The target was a DUF6547 family protein from Verrucomicrobiota: MSTPLQLYKKLLDGLVSIRTDVLGMWIRDRGWPELPENQKFNELLAQLTPEQREVVADIAAQARDGGIHDALVHLHDQICIDGLRLVQNGIELPVEPFDTQLYWDWTARCLGADWPDEQPQTTHLDGNSTRHEQMVDAVPKD

The starting nanobody, numbered sequentially along its chain, was: QVQLVESGGGLVQAEGSLRLSCLVSGDDIGKNTVGWYRQAPGKQREFVARISLFGGIYYADSVRGRFTISKDNSKKTLYLQMGSLQPEDTAVYYCRLESKRAYWGQGTQVTVSS

The predicted pose of the binder on its target:
């Protein structure tokens, strides 16, 4: 049976995994499925260079990440302010197990940062400064 | 150290307007989600408005159409323009910076008289 902390980690890593989608592939390469409602998208793509398609694909990926981020910010408010709790198989997931917000941990994992309790001991920690600073530096800039 | 200082609160008549400011030091409001929350007497703190790190702007249903959140990154200031104020908007208003953890200001009182 998974510990509450293991369930928390699996939840966030699952949300990292849903970032993979076909939209980027459609934009870069094959276009949208050929349906009448998609014709305008495919007509636009036909006018773009491969370099321009890369930029559009990057914009779309950023919009998807922003959607997930903003949903996690909202969910975190419901947990911390409104008393919402996540329960899996009778086990309540911890609230802020690393003294960081839900979206912060997700963003750090998107960038490949290790979980704070799985990192090598590198300094004389005060409990949350150096480990959390490493996660902060891993958050996407701009 | 991150500091948030709200200002611009006060007493205003119903249907009036007020503009709140929040000066942020020790972090960059252009690189973090920022927002406004409020707490009326005897109630839980509630969300008012937010500008997400990714540029999304969100409002609580109770203020949509009446309040406008904005920021000026060069002045390190978050704003809340409040219009069509009602007695129900009476609360202490807090700004929030959402970095690795939430940072809060001390709050500014807004009182709307009927």

All structures and outcomes here were computationally predicted, and none was tested experimentally.

We began with E98L in the binder's CDR3. Glu98 lay against target Tyr103, with a backbone hydrogen bond to it, and close to the like charge of target Asp77. The variant ranked better and became the running best. Leu98 only grazed target Val73 and Tyr103, so the benefit probably came from removing charge repulsion.

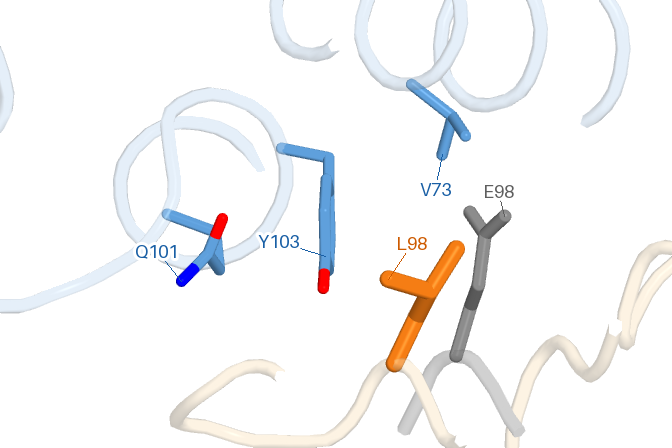
E98L near target Val73, Gln101 and Tyr103, with the old side chain gray, the new one orange and target residues blue. Each close-up shows one of several predicted models, with close polar atoms joined by dashes; only those that persist from model to model count as bonds in the text.

K31N replaced a CDR1 lysine that touched target Val136 and formed a salt bridge with Asp137. Predicted affinity hardly moved, and the running best stood. Asn31 still met Val136 and now hydrogen-bonded to target Lys141, perhaps an even trade.

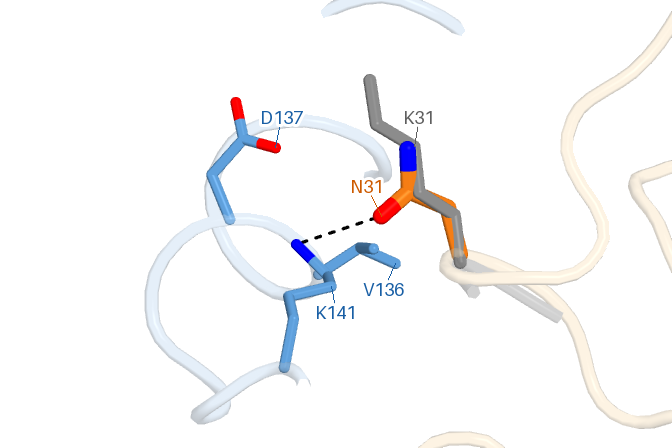
K31N beside target Val136, Asp137 and Lys141.

S52Y+L53I altered CDR2, where Ser52 hydrogen-bonded to target Asp70 and Leu53 rested on target His69 and Val136. This variant ranked far worse. Tyr52 reached target His74 but lost the Asp70 bond, Ile53 kept only His69, and the binder shifted, disturbing neighboring contacts. Tyrosine may have been too bulky, though neither replacement was tested alone.

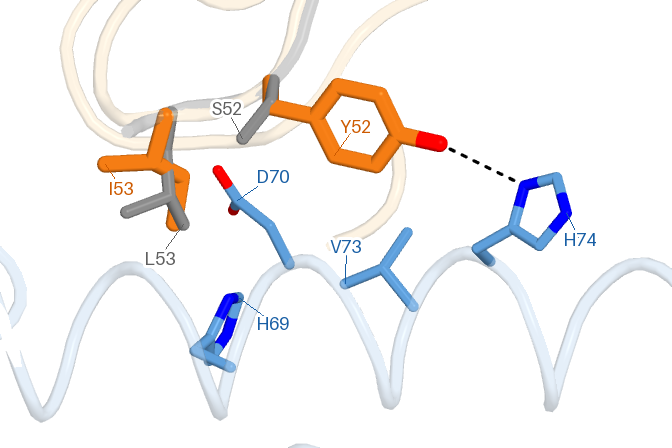
S52Y+L53I near target His69, Asp70, Val73 and His74, with the old binder overlaid on the new pose.

Next came D28Y+L98Y. Asp28 in CDR1 had no consistent target contact, while Leu98 brushed target Val73 and Tyr103. The pair was predicted to strengthen binding and was carried forward. In a shifted pose, Tyr98 packed against target Val73, Asp77 and Tyr103 and hydrogen-bonded to Asp77. Tyr28 found no steady partner, making the ring at 98 the likelier, though unproven, contributor.

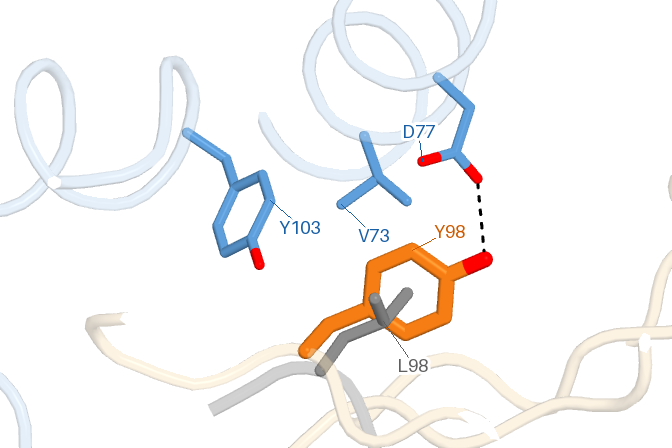
L98Y among target Val73, Asp77 and Tyr103.

Y98V exchanged that ring, with its contacts to target Val73, Asp77 and Tyr103, for a small branched side chain. Predicted affinity fell, so tyrosine stayed. The pose moved, and Val98 touched Val73 and Tyr103 but not Asp77, suggesting that a larger side chain filled this site better.

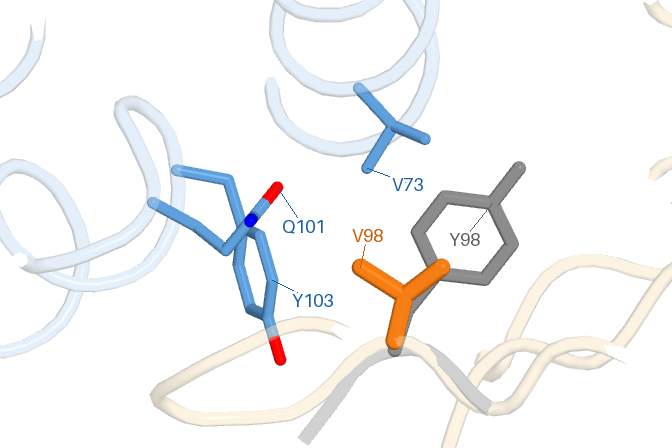
Y98V near target Val73, Gln101 and Tyr103, with the old binder overlaid on the new pose.

R50K+K100Q changed two basic residues. Arg50 in CDR2 lay on target Val73 and formed a salt bridge with Asp77. Lys100 in CDR3 lay on target Thr100 and Trp104 and bonded backbone to backbone with target Gln101. The result was a much poorer predicted binder. Gln100 preserved its predecessor's contacts, whereas Lys50 lost the salt bridge. That loss was the likelier cause, perhaps because lysine lacks arginine's reach and forked tip.

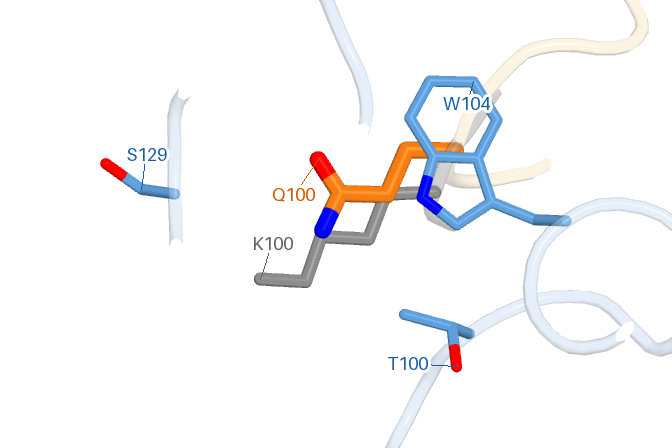
K100Q beside target Thr100, Trp104 and Ser129.

In F54Y+S99G, the outgoing Phe54 of CDR2 covered target Gly66 and His69, and Ser99 of CDR3 made a backbone hydrogen bond to target Tyr103. The variant ranked better and took over as the running best. Tyr54 extended to target Gln62, and Gly99 kept the backbone bond. As the pose shifted, binder Arg96 gained a hydrogen bond to target Gln101, and binder Arg101 one to the backbone of target Asp99, although Tyr98 let go of Asp77. Wider ring contact or a more flexible loop could have helped.

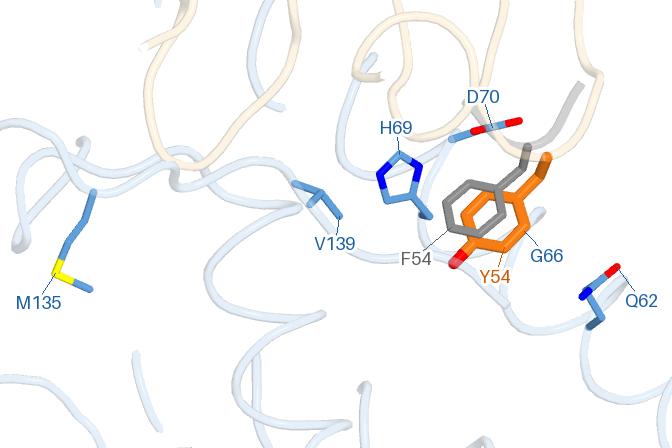
F54Y near target Gln62, Gly66, His69 and Asp70.

G99V+A102T stayed within CDR3, where Gly99 held its backbone bond to target Tyr103 and Ala102 skimmed target Gln101. Predicted affinity dropped sharply. Thr102 gained a hydrogen bond to Gln101, but Val99 lost the backbone bond. Binder Arg96 also lost its bond to Gln101, and binder Arg101 its salt bridge to target Asp99. Branched side chains may have distorted the loop.

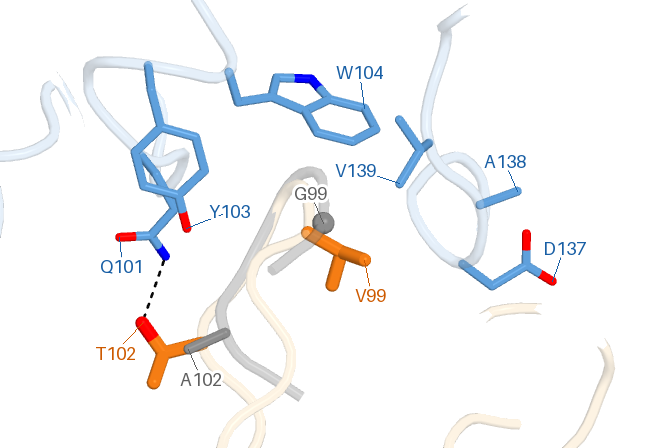
G99V+A102T near target Gln101, Tyr103 and Trp104.

Y54W+R101Q replaced the tyrosine spanning target Gln62, Gly66 and His69 and the CDR3 arginine paired with target Asp99. Together they were predicted to weaken binding. Trp54 missed Gln62, and the binder's new Gln101 kept the hydrogen bond to Asp99's backbone without the salt bridge. Either change might have been responsible.

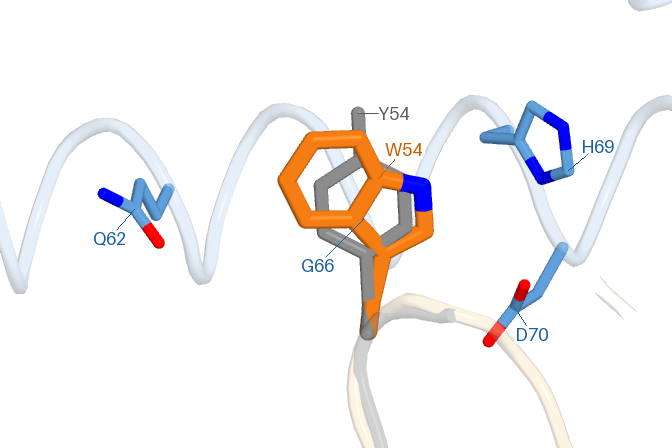
Y54W beside target Gln62, Gly66, His69 and Asp70.

K31L+R101K involved Lys31, by now only grazing target Val139, and Arg101, with its bonds to target Asp99. This variant ranked worse. Leu31 made only light contacts and Lys101 retained both the hydrogen bond and the salt bridge, so the contacts did not explain the decline.

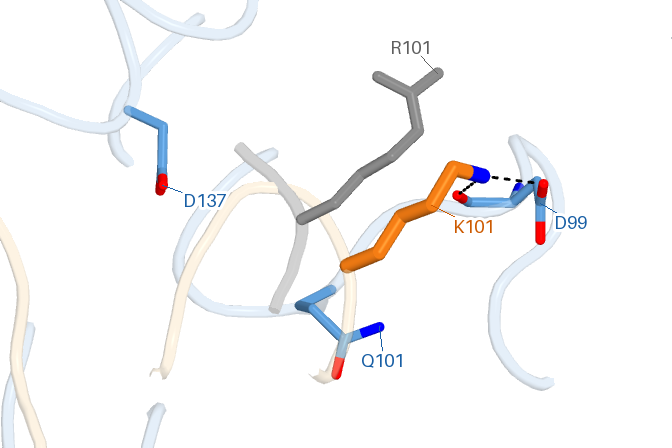
R101K near target Asp99, Gln101 and Asp137.

With K100N+Y103K, we returned to Lys100, which lay on target Thr100 and Trp104 and paired with the backbone of target Gln101. The binder's own Tyr103 just brushed target Asp137. The variant ranked far worse. No reliable binding arrangement emerged, leaving no contacts to interpret and no way to separate the replacements.

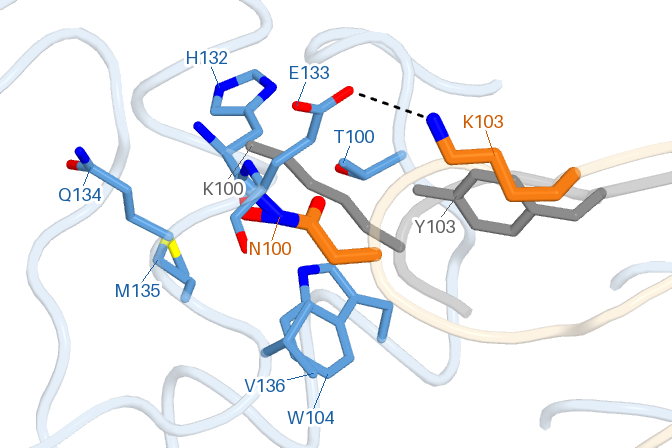
K100N+Y103K with target Thr100, Trp104 and His132 through Val136.

L53W enlarged a CDR2 residue that lightly touched target Val139 and Pro140. It was predicted to diminish binding. Trp53 contacted target Gln62, Gly66, His69 and Arg131, hydrogen-bonding to His69. However, binder Tyr54 moved from Gln62 and His69 to Asp70, and binder Arg50 lost its Asp77 salt bridge. The new ring apparently gained contacts at its neighbors' expense.

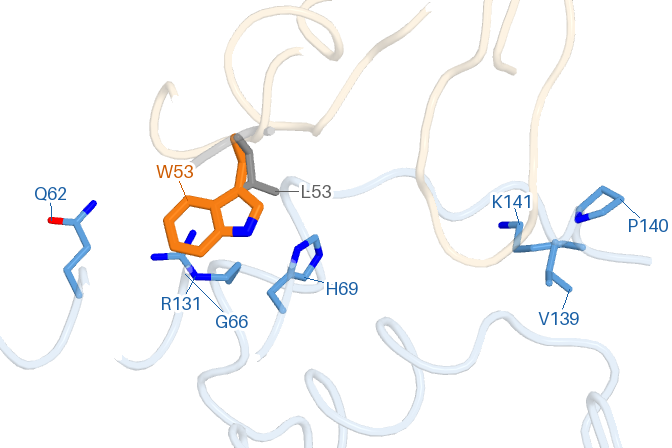
L53W near target Gln62, Gly66, His69 and Arg131.

Y54H put a smaller ring in place of the tyrosine over target Gln62, Gly66 and His69. It gave a poorer predicted binder. His54 retained Gly66 and His69 but missed Gln62, and probably covered this helix less well.

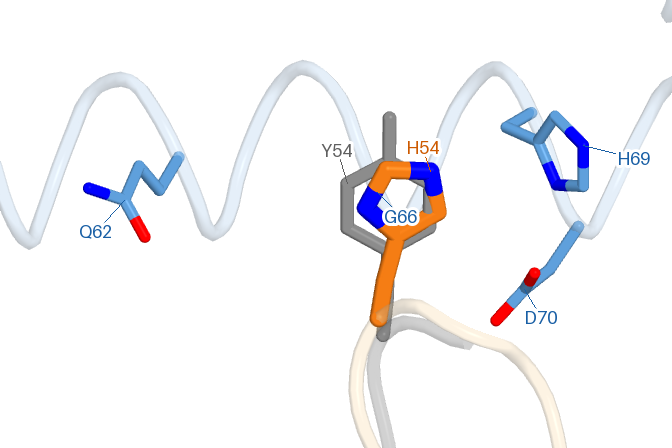
Y54H beside target Gln62, Gly66, His69 and Asp70.

T33S+R101L changed Thr33 in CDR1, which skimmed target His69, and Arg101, the partner of target Asp99. The ranking was about the same, and the running best was kept. Ser33 still skimmed His69, Leu101 made only faint contacts, and binder Tyr54 slipped off target Gln62. Neither the Asp99 salt bridge nor the Gln62 contact therefore seemed essential, unless Ser33 compensated.

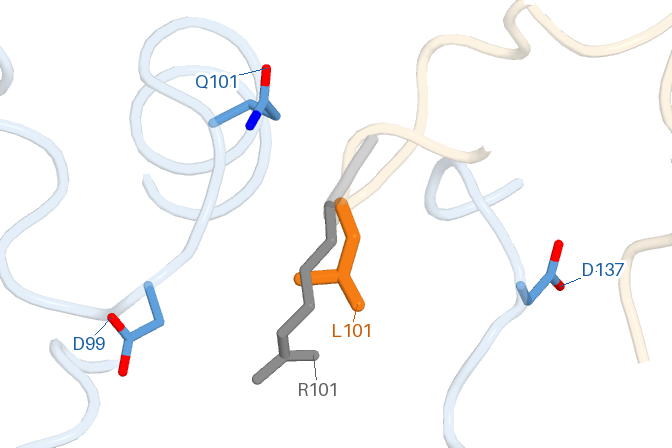
R101L near target Asp99, Gln101 and Asp137.

Y54N removed the ring lying across target Gln62, Gly66 and His69. Predicted affinity fell steeply. Asn54 scarcely reached Gln62 and Gly66, lost His69, and the binder shifted. Glycine leaves a helix surface exposed, and a flat ring probably covered it in a way that a short amide could not.

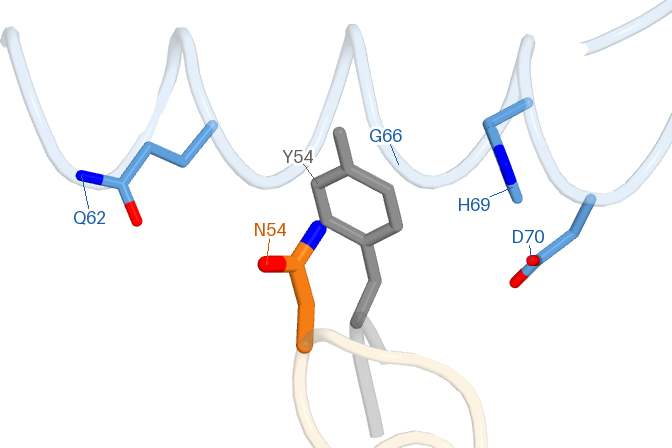
Y54N beside target Gln62, Gly66, His69 and Asp70.

R101E reversed the charge of the residue bonded to target Asp99. The variant ranked worse. Glu101 lost both the salt bridge and the hydrogen bond, making only slight contact with target Asp99 and Gln101. Since leucine had been tolerated alongside T33S, repulsion from Asp99 was a likelier reason than the missing bridge alone.

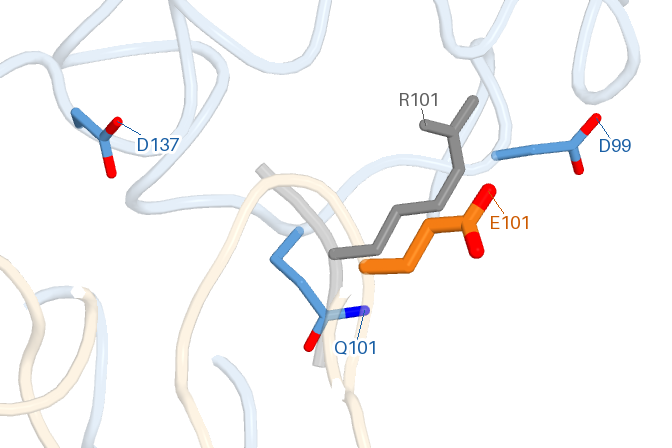
R101E near target Asp99, Gln101 and Asp137.

R96E reversed another CDR3 charge. Arg96 formed a salt bridge with target Asp77 and hydrogen bonds with target Gln101 and Tyr103. The replacement was predicted to weaken binding. Glu96 merely brushed Gln101, and binder Arg101 lost its salt bridge too. An acid probably suited the surroundings of Asp77 poorly, as it had at position 98.

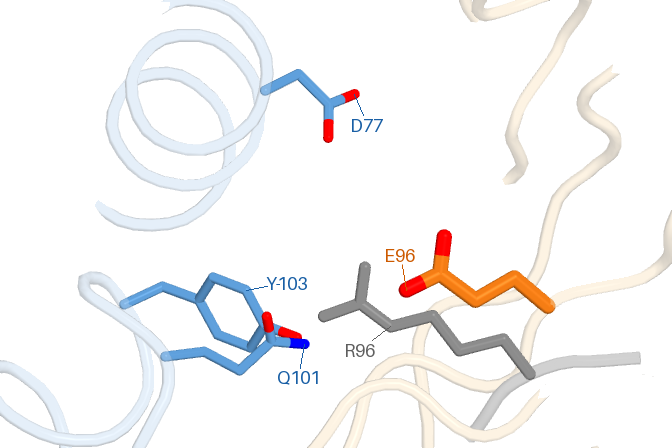
R96E near target Asp77, Gln101 and Tyr103.

The best design overall carried D28Y+F54Y+E98Y+S99G relative to the start. It ranked far better than the starting nanobody, with a confidently predicted interface in which Tyr28 now touched target Val136.

Its sequence was: QVQLVESGGGLVQAEGSLRLSCLVSGDYIGKNTVGWYRQAPGKQREFVARISLYGGIYYADSVRGRFTISKDNSKKTLYLQMGSLQPEDTAVYYCRLYGKRAYWGQGTQVTVSS

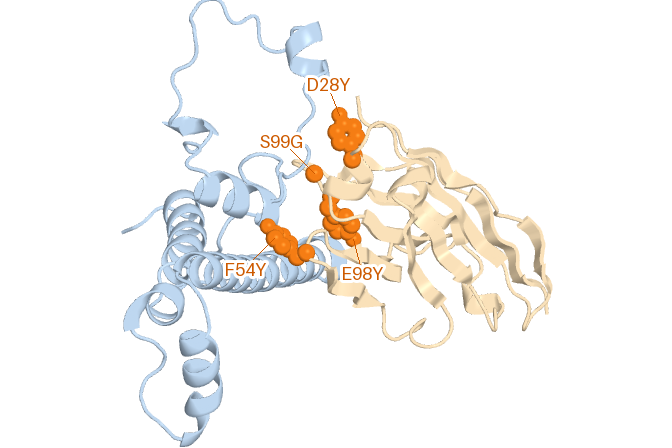
The final complex, with the target pale blue, the binder pale orange and side chains differing from the start as orange spheres.

Taken together, the predictions favored a binder that met the target's acidic helix with positive charges and hydroxyl groups. Binder Arg50, Arg96 and framework Tyr37 engaged target Asp77, while binder Ser52 and Tyr58 hydrogen-bonded to target Asp70. Tyr37 and Tyr58 were never varied, so their value was inferred from contacts alone.

The predictions also favored tyrosine at binder position 54, over target Gly66 and His69, and at 98, against target Val73 and Tyr103. In CDR3, the best design kept backbone hydrogen bonds through a small residue at 99 and a long one at 100, with Arg101 a less essential partner for target Asp99.

They disfavored acids at binder positions 96, 98 and 101, a smaller side chain at 54, valine at 98 and tryptophan at 53. Bulk at 52, lysine at 50, valine at 99 and asparagine at 100 also looked risky, although each was tested only alongside another replacement.